Engineer: The target is the molybdopterin synthase sulfur carrier subunit: MAVEILYFAWVRQKVGKGAERIALPPGATDIAGLMAHLAAQSPGHAEAFAHGKQIRAAVNQEFVAPGHPVKDGDEVAFFPPVTGG

The starting antibody Fv, numbered sequentially along each chain, is: VH: QVQLVQSGAEVKKPGASVKVSCKAFGYNFEFYNIHWVRQAPGQGLEWVGWILPGHDRTRYAQKFQGRVTMTRDTSISTAYMELSRLRSDDTAVYYCARSFHPRGPYLDSWGQGTMVTVSS VL: DIQMTQSPSSVSASVGDRVTIACQASQYSAKRFNWYQQRPGKAPQLLIYAASTLQSGVPSRFSGSGSGTDFTLTINSLQPEDFATYYCQQYYNGRLTFGGGTKLEIK

A model of the two together, with the target as the first chain:
Amino acid sequence: MAVEILYFAWVRQKVGKGAERIALPPGATDIAGLMAHLAAQSPGHAEAFAHGKQIRAAVNQEFVAPGHPVKDGDEVAFFPPVTGG
Amino acid sequence: QVQLVQSGAEVKKPGASVKVSCKAFGYNFEFYNIHWVRQAPGQGLEWVGWILPGHDRTRYAQKFQGRVTMTRDTSISTAYMELSRLRSDDTAVYYCARSFHPRGPYLDSWGQGTMVTVSS
Amino acid sequence: DIQMTQSPSSVSASVGDRVTIACQASQYSAKRFNWYQQRPGKAPQLLIYAASTLQSGVPSRFSGSGSGTDFTLTINSLQPEDFATYYCQQYYNGRLTFGGGTKLEIK
């Protein structure tokens, strides 16, 4: 069971990569759980997700809340709040 | 201000290739898909594909798979569409347009269009 | 393949009229519809996104509605500048599809 992760703007810069494909751990069933899992992957991930309240998420190109489920084959994007548009 | 500026009109013979450019201004180029949409004379809109410049990801309409290549040069905020093995029914105005990838594919800014004419 | 059926293909109306344009997707999987306006000789412009949200700068006489596979664009109190062709568009599984267009002619 895997998901495709895309990182944008300063989130991408702190993580150190624009994209990655990861296997979902058994307990990571929603966006909040996925973020906690990603925060543990490297120092860059930890630094990016330390600002978790400043990170927005989208699943399959639709903005979602942290409680939104994540399933096999999903595309998940993490990005800061955008200004102006 | 957001602006997409395309390269000039092209006249090509059947069997040739064409490469159209789309230079972006006024926004962070790497966050937005650049879509290519064409319109044959007197006809409707036909989606060709998109590129996500910051991640160098592409998706092509099945009709164009194998004939189209979308690339970019992030240092000059420019996207490219190359269409090969041209035939007369490829004659159209080719537009570039952007969408914010995470928000979904609504095309909120469009280039002026590039006329590509394929004739013997 | 997802097909988009847009109707009517053309409509003739007078200034001040209410005009409705319909769009149907061939499959229920269509989740979002967008509408574009194309004036003669110009590039298309986004009018409505997410079925019902007006793009910035779009007059309030335009509205969008619909659910499932059936979506509509309504123009209340048609103005001379609304003479254009209108396209619906959906997105599914990484691909975009446009409707065939509706040419709006002012009597």

Analyst: Every binding outcome here is computed from predicted structures, and nothing is measured.

Engineer: Briefly, what do VH P102A and R103L do to binding?

Analyst: They are predicted to impair it. In the starting design, our template, these CDR-H3 residues meet hydrophobic surface: P102 rests on target F8, A77 and F79, and R103 on target F63. Alanine may cover too little of it, but the candidate has no reliable bound model, and neither replacement can be singled out.

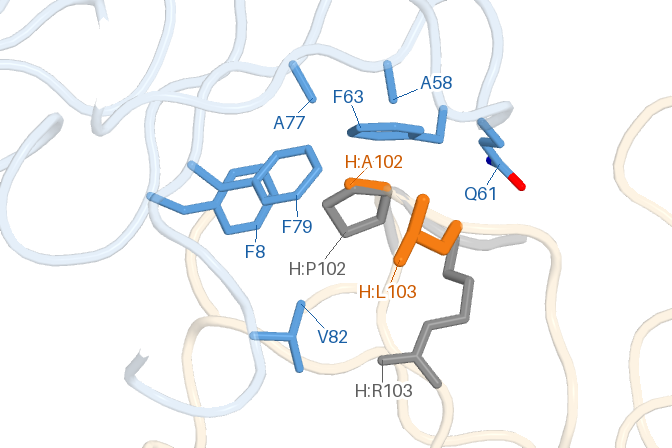
VH P102A and R103L near target F8, F63, A77 and F79, with old side chains gray, new ones orange and target residues blue. In every panel, a dashed line is a polar contact in that particular model; the text goes by what most predictions agree on, which may be fewer bonds.

Engineer: Are VH Y32F and R103H, with VL R32Y, likely to make the antibody stickier?

Analyst: No, it is predicted to be less sticky. VH Y32 has no consistent contact, but VH R103 lies against target F63, and VL R32 in CDR-L1 forms a salt bridge with target E62. Tyrosine cannot supply that charge, which may contribute. The new contacts are uncertain.

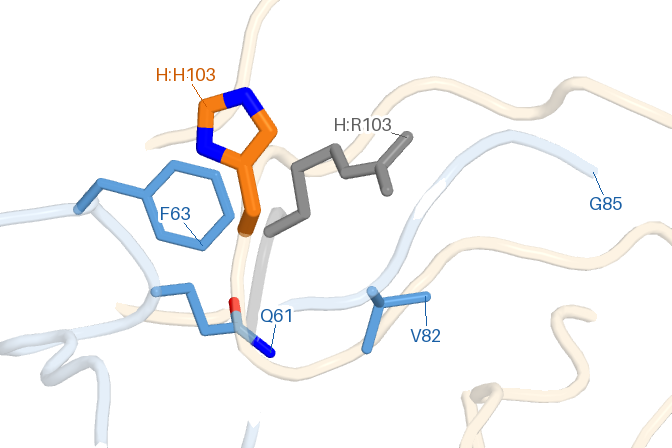
VH R103H near target Q61, F63 and V82.

Engineer: Is the candidate with VH G54E, F100E and R103S tighter or looser than the template?

Analyst: Far looser, by prediction, with no dependable placement. In CDR-H2, the G54 backbone hydrogen-bonds to target R12, while F100 in CDR-H3 covers target F79 and V82. A carboxylate on that greasy patch could be costly, as could shortening R103.

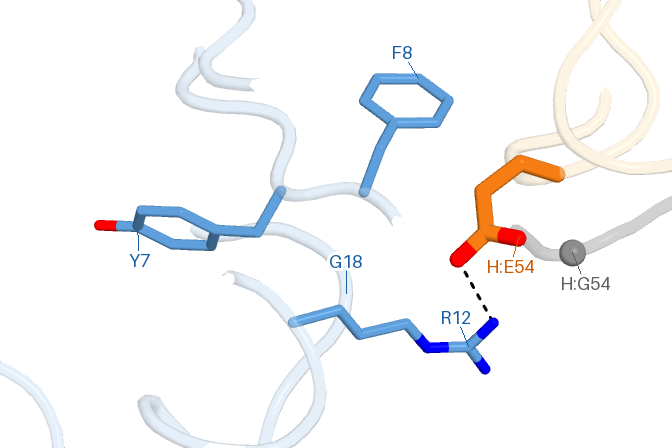
VH G54E near target Y7, F8 and R12.

Engineer: Is binding preserved, improved or reduced following VH F100N and VL R32Q?

Analyst: Predicted binding is greatly reduced. Neutral amides replace both the ring on target F79 and V82 and the charge facing target E62. Either loss could matter, and the model cannot settle where the new side chains go.

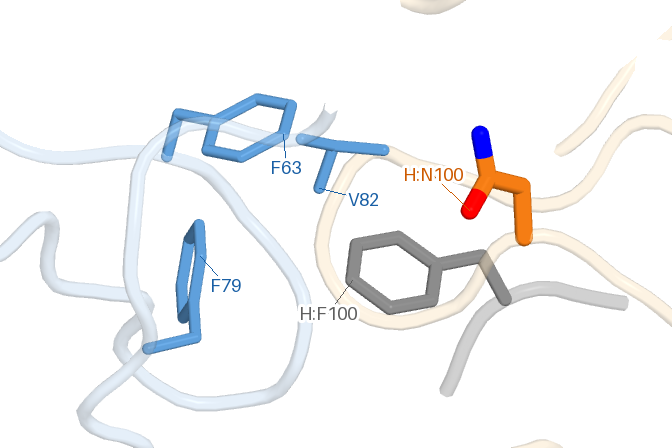
VH F100N near target F63, F79 and V82.

Engineer: Do VH H55W and F100K tend to improve or spoil binding?

Analyst: They are expected to spoil it badly. H55 in CDR-H2 nestles against target L6, F8 and G18, hydrogen-bonding to the backbone of target Y7 and G18. Tryptophan may be too bulky there, and lysine brings charge to a hydrophobic patch. Without a credible complex, both explanations are inferences.

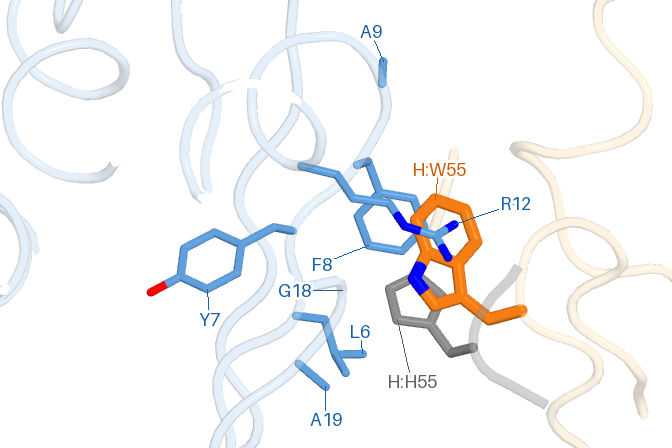
VH H55W near target L6, Y7, F8 and G18.

Engineer: Would VH L52M alone be expected to raise or lower binding?

Analyst: Lower it sharply, the prediction says. L52 in CDR-H2 sits against target F8, whereas the methionine candidate cannot be placed reliably. Both side chains are hydrophobic, so leucine's branched shape probably matters.

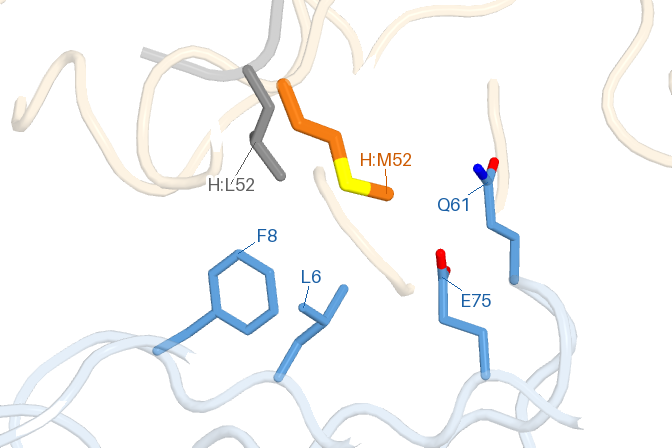
VH L52M near target L6 and F8.

Engineer: Briefly, how do VH G54A and R57H affect binding?

Analyst: They severely impair predicted binding. In the template's CDR-H2, G54 bonds to target R12 through its backbone and R57 leans on target L6. Histidine is shorter and mostly uncharged, which may suit the nearby target E4 and E75 poorly, but no trustworthy structure shows this.

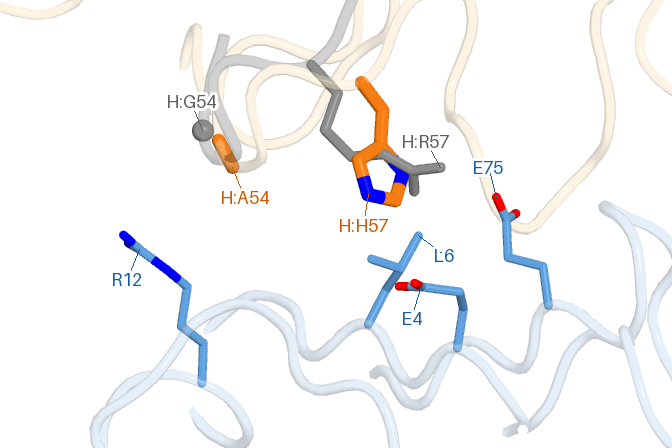
VH R57H and G54A near target E4, L6, R12 and E75.

Engineer: Are VH G54S and R57K likely to make it stickier?

Analyst: Yes, much stickier in the model. S54 keeps the backbone bond to target R12, and K57 trades the target L6 contact for salt bridges with target E4 and E75. That charge pairing plausibly helps, though the replacements are not separated.

Elsewhere, VH E30 leaves its salt bridge with target R12 for target F8 and the A9 backbone, and VH N33 gains a hydrogen bond to target Q61. VH F100 loses target F79, and VH P102 loses target F8. This candidate becomes the template.

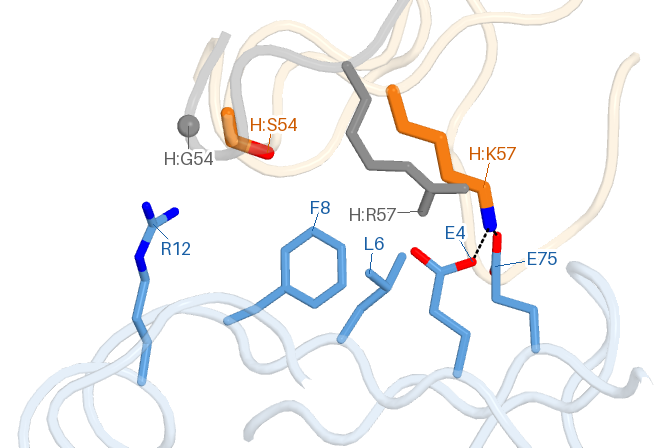
VH R57K and G54S near target E4, L6, R12 and E75.

Engineer: Does VH E30I with VL R32F give a tighter or looser binder than that template?

Analyst: A much looser one, as modelled. In CDR-H1, isoleucine gives up target F8 and the bond to the A9 backbone, only grazing target R12. VL F32 still touches target E62 but cannot form the salt bridge. VH H55 also loses its bond to target Y7. New contacts, including VH F100 on target F79, apparently fail to offset these polar losses.

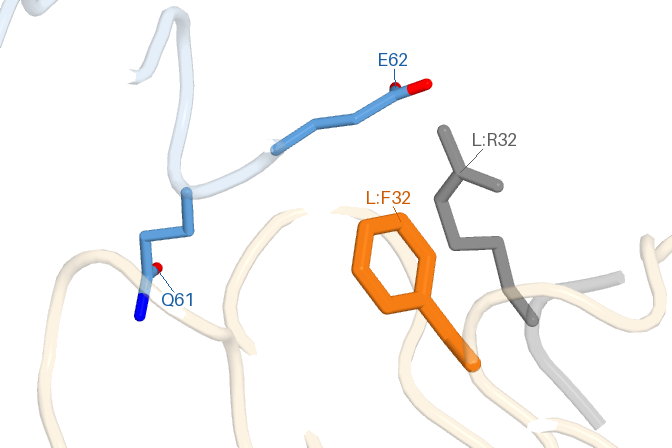
VL R32F near target Q61 and E62.

Engineer: Is binding preserved, improved or reduced following VH E30D?

Analyst: Reduced, in the prediction. Aspartate keeps the charge but makes no lasting contact, where glutamate reaches target F8 and the A9 backbone. It is one methylene shorter, suggesting that reach matters here.

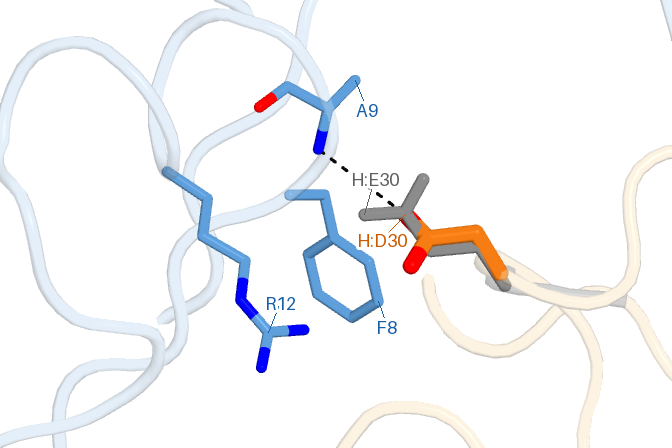
VH E30D near target F8, A9 and R12.

Engineer: Do VH F100M and P102V, with VL R32K, tend to improve or spoil binding?

Analyst: They improve computed binding, and all three enter the template. VH V102 keeps target F79 and the backbone bond with target F63, while its packing shifts from F63 to target A58. VH M100 only brushes target V82, and VL K32 touches target E62 without the salt bridge. Valine may fit better, but with several interactions lost, the contacts do not fully explain the gain.

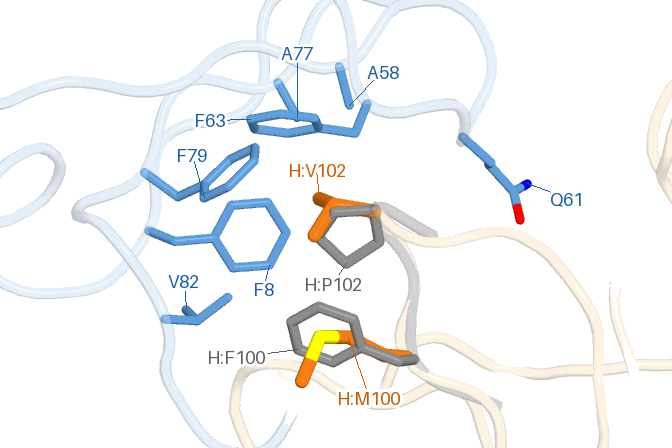
VH P102V and F100M near target A58, F63, F79 and V82.

Engineer: Would VH L52V and S54N be expected to raise or lower binding?

Analyst: A large drop is expected. Valine may fall short of target F8, which L52 reaches, and asparagine may disturb the loop where S54 bonds to target R12. The complex is too uncertain to tell.

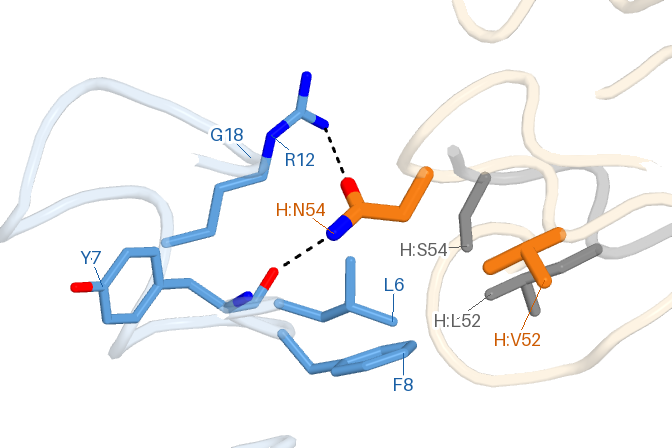
VH S54N and L52V near target L6, F8 and R12.

Engineer: Briefly, VH F31V and binding?

Analyst: It greatly impairs modelled binding. The F31 ring in CDR-H1 spans target F8, A9 and V82, while valine scarcely reaches F8. Neighbouring VH E30 also loses its hold on target F8 and A9, so the ring seems to support the loop as well as cover the target.

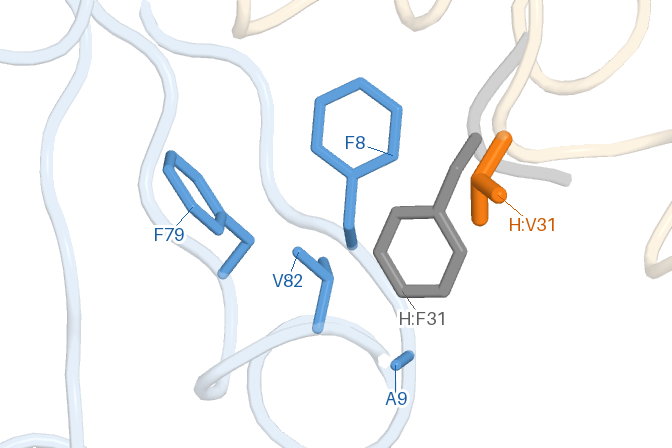
VH F31V near target F8, A9 and V82.

Engineer: Are VH E30D and G104T likely to make it stickier?

Analyst: No, it is computed to be less sticky. D30 again misses the backbone of target A9. In CDR-H3, T104 retains glycine's backbone bond with target Q61, while VH V102 gains target F8 but loses its bond with target F63. The result echoes E30D alone, so threonine's own effect is unclear.

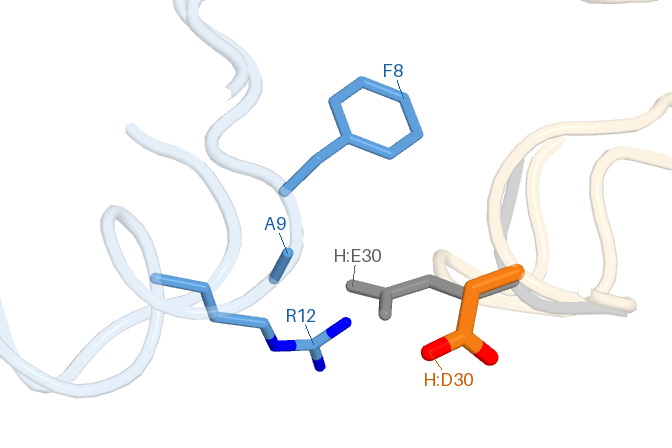
VH E30D near target F8, A9 and R12.

Engineer: Is the VH V102F candidate tighter or looser than the template?

Analyst: Tighter, by prediction, and it becomes the template. Phenylalanine keeps valine's contacts and extends its packing to target F8, F63 and A77, apparently filling this hydrophobic surface more completely. VH N33 regains its bond to target Q61, and the VH G104 backbone adds one to target E62.

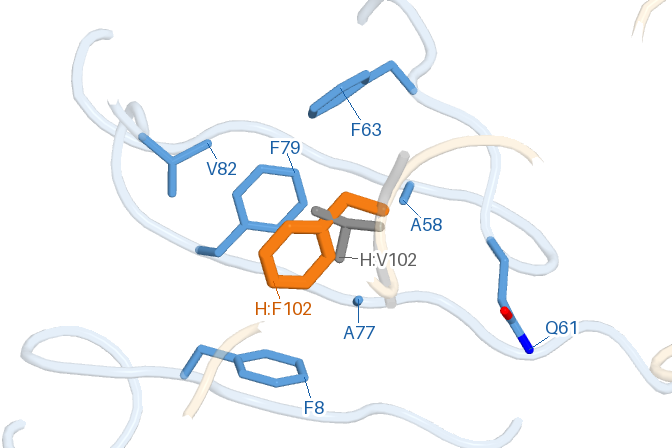
VH V102F near target F8, A58, F63, A77 and F79.

Engineer: Is binding preserved, improved or reduced following VH K57R and F102L?

Analyst: Predicted binding is sharply reduced. R57 retains the salt bridges with target E4 and E75, but L102 loses target A77 and the backbone bond with target F63. The bonds from VH N33 to target Q61 and VH G104 to target E62 also disappear. Losing the ring is a plausible cause, though arginine may share the blame.

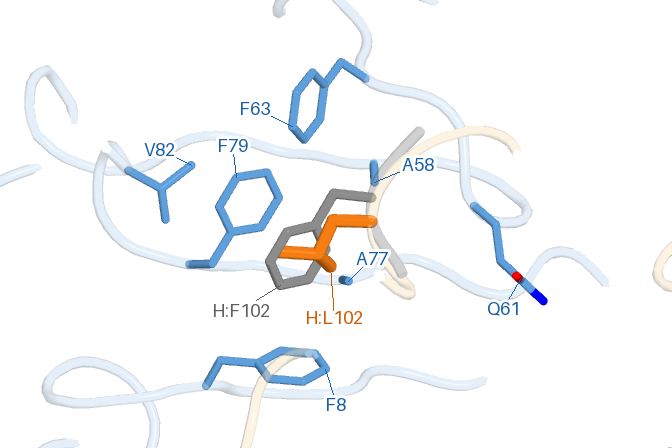
VH F102L near target F8, A58, F63, A77 and F79.

Engineer: Which design ranks best overall?

Analyst: The one carrying VH G54S, R57K, F100M and P102F with VL R32K, predicted to bind far better than the start: VH: QVQLVQSGAEVKKPGASVKVSCKAFGYNFEFYNIHWVRQAPGQGLEWVGWILPSHDKTRYAQKFQGRVTMTRDTSISTAYMELSRLRSDDTAVYYCARSMHFRGPYLDSWGQGTMVTVSS VL: DIQMTQSPSSVSASVGDRVTIACQASQYSAKKFNWYQQRPGKAPQLLIYAASTLQSGVPSRFSGSGSGTDFTLTINSLQPEDFATYYCQQYYNGRLTFGGGTKLEIK

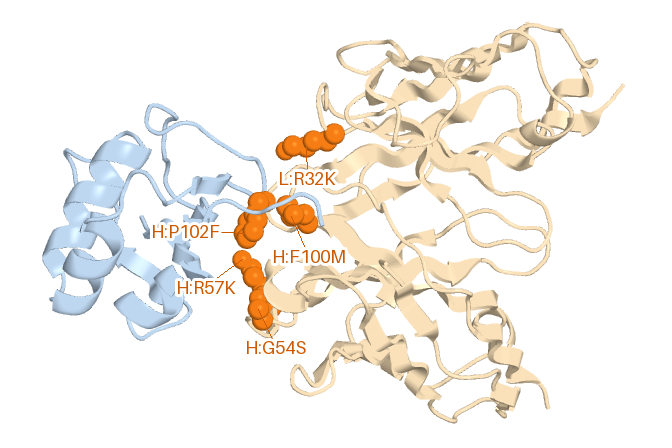
The whole final complex, with the target pale blue, the binder pale orange and side chains that differ from the start as orange spheres.

Engineer: What does this target want from a binder?

Analyst: The predictions favor well-fitted hydrophobic cover around target F8: phenylalanine at VH 31 and 102, and leucine at VH 52, each supported by a single replacement. Beside that core, they favor glutamate at VH 30, long enough to reach the backbone of target A9.

With less certainty, because these positions change only in combinations, they favor VH H55 bonding to the target backbone, a small serine at VH 54, lysine at VH 57 facing target E4 and E75, and a nonpolar side chain at VH 100 by target V82. The same goes for a positive charge at VL 32, whose lysine does form a salt bridge with target E62 in the final model. Keep the CDR-H3 backbone paired with target Q61 and F63, and avoid shrinking the aromatic rings, putting polar groups at VH 100, or assuming that conservative replacements such as VH L52M and E30D are harmless.